Nanobody variants against a decapod UPF0235 protein

The surface this nanobody covers on the putative UPF0235 protein C15orf40-like, from Decapoda, is built from a beta strand, neighbouring loops and the C-terminal helix. It mixes hydrophobic side chains, acidic groups and exposed backbone. All structures and outcomes here are computed rather than measured, with each ranking resting on a prediction of the interface.

Target sequence: MGKSSKAKGSKGKDTQADAGKAASDSPISTDKSGNVLLKIVAKPGAKESKVTDISSEGIGVQIGAPPMDGEANAELVKFLASTLGVRKSDVSLERGSKSRQKTVCVTGLQAEDIESKLRDLCS

Starting nanobody: QLQLVESGGGLVQAGGSMRLSCAASGSILFGVMGWHRQAPGKQRELVAAISGGRTNYDDSVKGRFTISRDNTKNTVYLQMNSLKVEDTAVYYCARRFITSISWDYWGQGTQVTVSS

Folding the sequences together gives this model.
Amino acid sequence: MGKSSKAKGSKGKDTQADAGKAASDSPISTDKSGNVLLKIVAKPGAKESKVTDISSEGIGVQIGAPPMDGEANAELVKFLASTLGVRKSDVSLERGSKSRQKTVCVTGLQAEDIESKLRDLCS
Amino acid sequence: QLQLVESGGGLVQAGGSMRLSCAASGSILFGVMGWHRQAPGKQRELVAAISGGRTNYDDSVKGRFTISRDNTKNTVYLQMNSLKVEDTAVYYCARRFITSISWDYWGQGTQVTVSS
Repeated sequence: MGKSSKAKGSKGKDTQADAGKAASDSPISTDKSGNVLLKIVAKPGAKESKVTDISSEGIGVQIGAPPMDGEANAELVKFLASTLGVRKSDVSLERGSKSRQKTVCVTGLQAEDIESKLRDLCS
Repeated sequence: QLQLVESGGGLVQAGGSMRLSCAASGSILFGVMGWHRQAPGKQRELVAAISGGRTNYDDSVKGRFTISRDNTKNTVYLQMNSLKVEDTAVYYCARRFITSISWDYWGQGTQVTVSS
């Protein structure tokens, strides 16, 4: 028979040696008031807005707006509200108005709901 | 659904080098990509992981192994240098979502055998 490269795919807990090592470097967190904070890495000047990557460094969002801070910031807020299914008033830019690294606050959803919506984008 | 296919394993003499590849059927930019290994009689262990610009390695392989990726090919690599007999294992590519503690997609594995 050939080499034993036929390792079992992950099916059960017995094959998970690294359980419990989720880092604290999640791009999604909750503040003391229960508001959800998102680390965003903004990439303005794109053809259309979309989520491009999700990593420990943030949620990458290309922005379908010129790289002018006011226009890109407004499009980012609009895009996130639409993507998360909340009102624009539920999404606010807390930090980084002049930076590509931004912190966005979301109300009206819990972190688990946002995680679920972002996971669906990975599909 | 994401599929992961490893390649590049085989037989190599101690002190040698080998590069493993993990071809993904979709984007590798969503979450954490990792290489795990399972030696005979041992539990599977995380060897190296990459997410964004950050990498992480098990202490037993630091300085010898390098994880990298080519986003245009949706491929993750494990460059293994200065191989030891103790590195003999089946090596698996895996992915987890960034907030998950569990790896949710696994390859079938590729055997690496290091002879003395």

Numbering runs sequentially along each chain, not by an antibody scheme. In the starting binder, CDR1 residues L29 and G31 form backbone hydrogen bonds with target I54, while F30 lies between strand and helix. CDR2 meets the target's loops, and CDR3 reaches across to the helix.

1. S51N ranks lower than the starting design. The binder's serine, in CDR2, hydrogen-bonds to the backbone of target S56, but with asparagine the complex has no reliable predicted arrangement. The longer side chain may not fit a bond made at such short range.

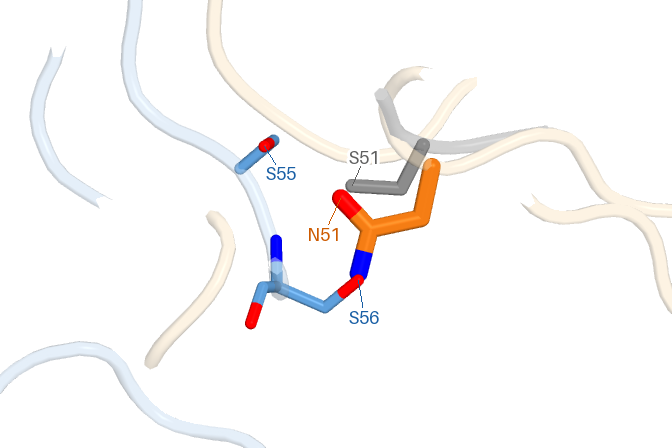
S51N beside target S55 and S56, with the old side chain in gray, the new one in orange and target residues in blue. Here and below, any dashes link polar atoms that lie close in one sampled model; some don't hold up in repeat predictions, and the text doesn't count them.

2. G53H/T99H also ranks below the start. The backbone of binder G53 originally bonds to target E57, and T99 rests against target E115. With both histidines, the binder's placement is uncertain, and neither change can be blamed individually.

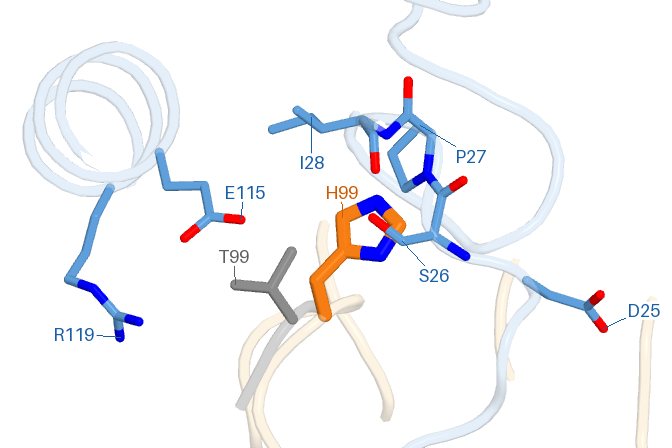
T99H among target P27, I28, E115 and R119.

3. L29V/F97Y ranks lower than the start. Binder L29 lies against target D53, and F97 sits among target I54, L118, R119 and C122. The variant cannot be placed with confidence. Valine's shorter reach or a partly buried tyrosine hydroxyl could be responsible.

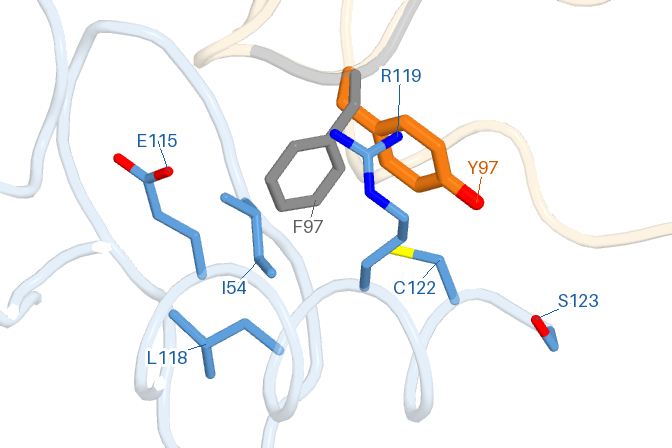
F97Y with target I54, L118, R119 and C122.

4. S102Y lowers the ranking relative to the start. This CDR3 serine has no consistent contact with the target, and the tyrosine variant yields no dependable pose, so the contacts do not explain the result.

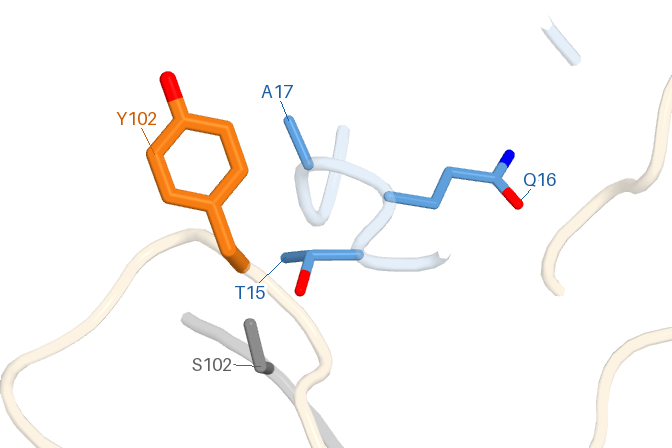
S102Y with target T15, Q16 and A17.

5. L29G/G31A falls below the start as well. Both binder positions bond to the backbone of target I54, and after the changes the docking is unclear. Removing leucine's packing or adding a methyl group at position 31 may disturb that backbone pairing.

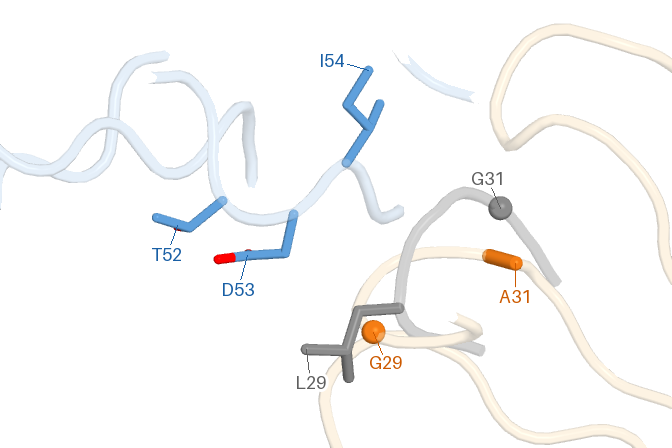
L29G/G31A along target T52, D53 and I54.

6. I98P ranks lower, leaving the start as the best design so far. The CDR3 isoleucine touches target P27, S55 and S56, whereas the proline variant has no trustworthy placement. Proline restricts the backbone and lacks an amide hydrogen, either of which might hinder this loop.

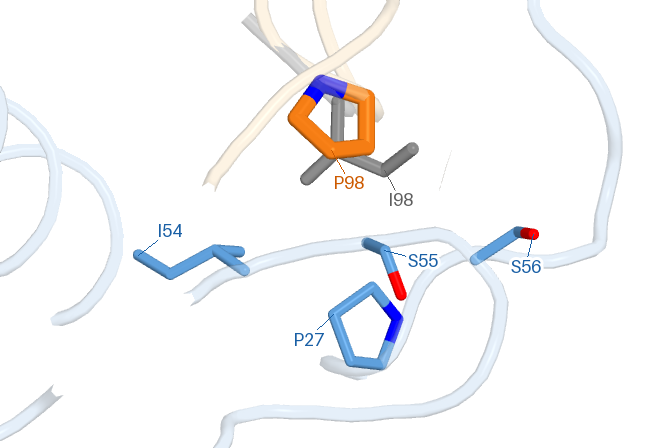
I98P near target P27, I54, S55 and S56.

7. I98F/T99L ranks far higher than the start, and both changes are carried forward. In a shifted pose, binder F98 keeps isoleucine's partners and adds target S24, D25, S26 and I54. Binder L99 extends beyond target E115 to I28, A111 and E112, and both new residues hydrogen-bond to E115 through their backbones. CDR2 gains bonds to target S56 and contact with A22, although binder F97 loses touch with target I54. The larger hydrophobic side chains probably fill the space between loop, strand and helix more fully, but this variant cannot divide the credit between them.

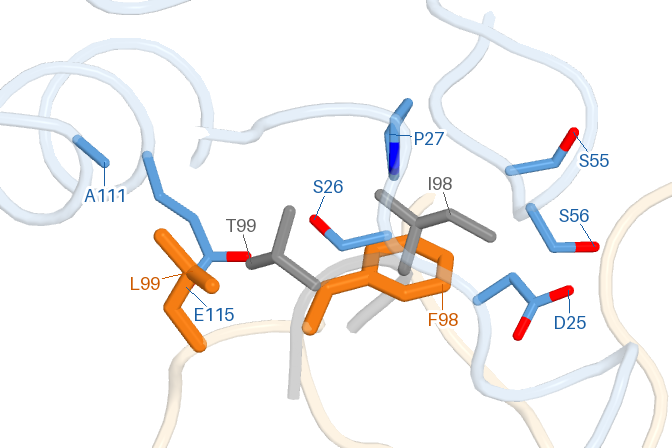
I98F/T99L with target D25, P27, S56, A111 and E115.

8. G53R ranks about level with the best design so far, variant 7, and is not kept. The pose shifts, but the binder's backbone bond to target E57 persists, and arginine now leans against that glutamate. Despite their opposite charges, no salt bridge appears, and the added contact brings no evident benefit.

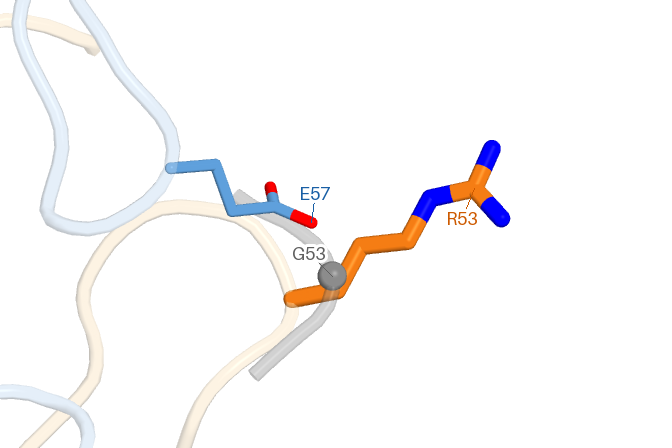
G53R next to target E57.

9. R54S/F98Y ranks far lower than variant 7. Binder R54 forms a salt bridge with target D25, bonds to the backbone of S56 and touches A22 and E57. Serine only grazes target S55 and E57, in a different pose. Binder Y98 keeps most of phenylalanine's contacts but loses target S24 and D25. The missing salt bridge is a plausible cause, though the new hydroxyl at position 98 may contribute.

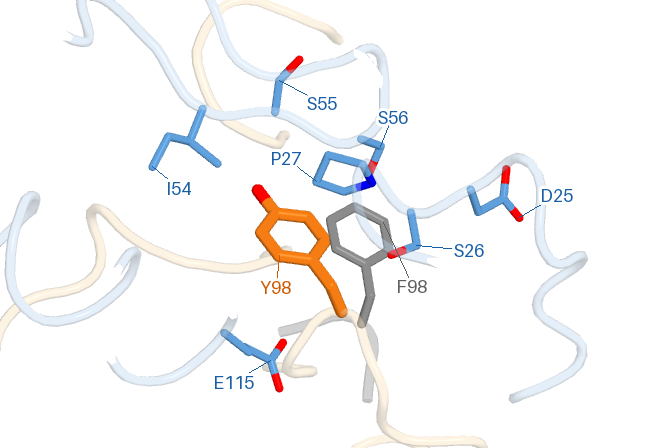
F98Y among target D25, P27, I54, S56 and E115.

10. F97W ranks higher than variant 7 and is carried forward with I98F/T99L. The binder's phenylalanine contacts E115, R119 and C122 on the target helix. With a shift in pose, tryptophan holds these and also reaches target I54. Its larger ring system seems to span helix and strand better.

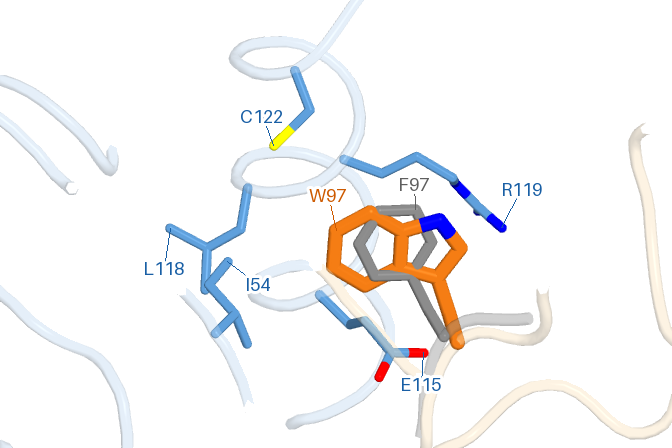
F97W with target I54, E115, R119 and C122.

11. F30L/F98I ranks far below the best design so far, now variant 10. Binder F30 lies against target T52, D53, I54 and C122, while F98 covers target D25 to P27 and I54 to S56. Without the two rings, no convincing arrangement emerges. Smaller branched side chains may cover these surfaces poorly, though the two effects are not separated.

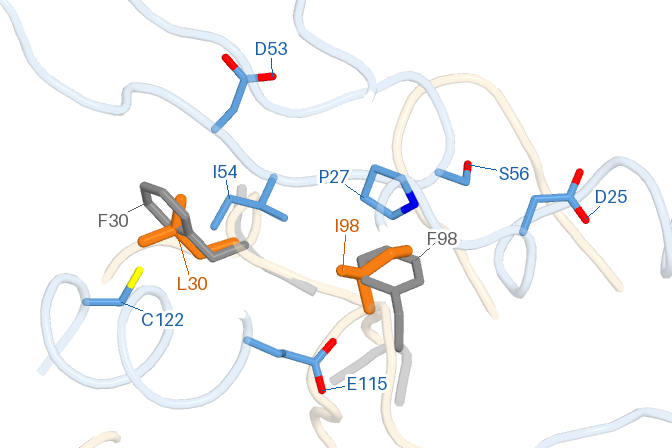
F30L/F98I with target P27, D53, I54, S56 and C122.

12. F30L/R54K also ranks far lower than variant 10. Binder L30 loses target T52. Binder K54 preserves the salt bridge to target D25, but gives up the bond to S56 and sits near the like charge of target K39. Binder W97 also loses target C122. Either change could be costly, and keeping the salt bridge is not enough to hold the ranking.

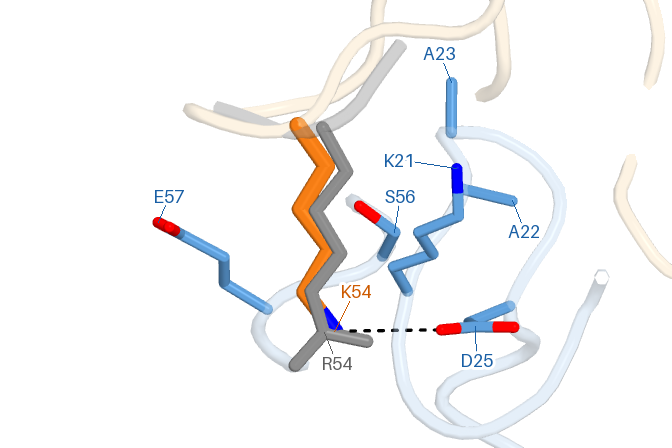
R54K near target A22, D25, S56 and E57.

13. With L99G, the design ranks far below variant 10. Leucine's packing against target I28 and the helix disappears, along with its backbone bond to E115. In the shifted pose, glycine bonds to the backbone of target A22 and binder R96 gains a salt bridge to target D25, while CDR2 loses contacts. These new polar interactions apparently cannot replace leucine as an anchor.

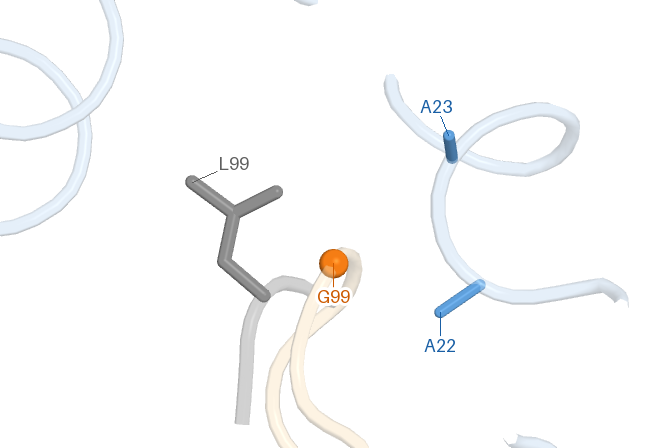
L99G with target A22 and A23.

14. F30N ranks far lower than variant 10. The binder's ring links the target strand to C122 on the helix, and with asparagine the pose becomes uncertain. This single change suggests that a small polar amide is a poor substitute for a broad hydrophobic face here.

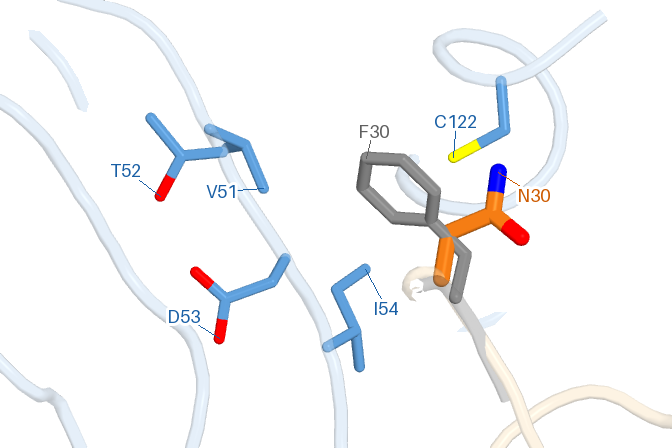
F30N beside target T52, D53, I54 and C122.

15. F98T/L99N drops the ranking far below variant 10. The binder's hydrophobic pair spans target P27, I28, I54 and the helix, whereas the polar pair gives no reliable placement. Lost bulk and the cost of burying polar groups are both plausible reasons.

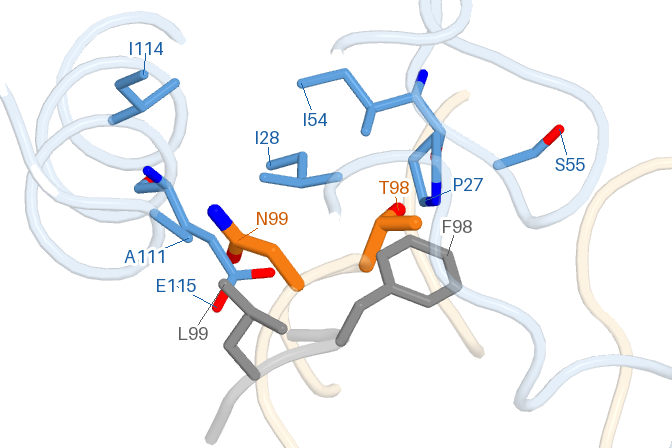
F98T/L99N among target P27, I28, I54, A111 and E115.

16. F98L ranks far lower than variant 10. Leucine retains only target P27 and S55, and the backbone bond to target E115 is gone. As the pose shifts, CDR2 loses contact with target A22 and A23 and a bond to S56. Hydrophobicity alone appears insufficient at binder position 98, where the ring's size and flatness probably matter.

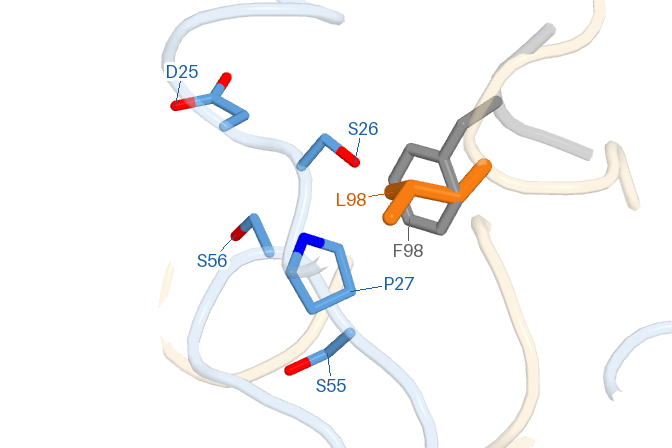
F98L with target D25, S26, P27, S55 and S56.

The best design overall is variant 10, which carries F97W/I98F/T99L. It ranks far higher than the start, and its interface is predicted with confidence.

Final sequence: QLQLVESGGGLVQAGGSMRLSCAASGSILFGVMGWHRQAPGKQRELVAAISGGRTNYDDSVKGRFTISRDNTKNTVYLQMNSLKVEDTAVYYCARRWFLSISWDYWGQGTQVTVSS

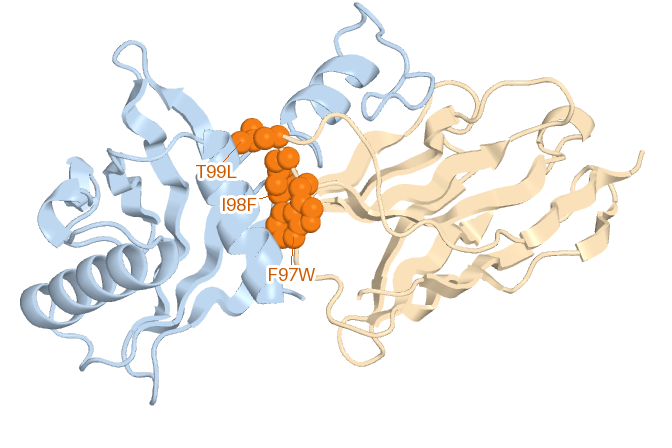
The whole final complex, with the target in pale blue, the binder in pale orange and the F97W/I98F/T99L side chains as orange spheres.

Against this target, the predictions favor large hydrophobic residues in CDR3: tryptophan at 97 to join target I54 to the helix, phenylalanine at 98 to cover the surface around target P27 and S55, and leucine at 99 to sit between target I28 and the helix. In CDR1 they favor keeping aromatic F30, flanked by L29 and G31 with their backbone bonds to the target strand. In CDR2 they favor small, polar S51 and the arginine at 54 that pairs with target D25, although the evidence for R54, like that for L29 and G31, comes only from combined changes. Binder position 53 tolerates arginine without gain. The changes to avoid are smaller side chains at 30 and 98, glycine at 99, a polar pair at 98 and 99, asparagine at 51 and tyrosine at 102.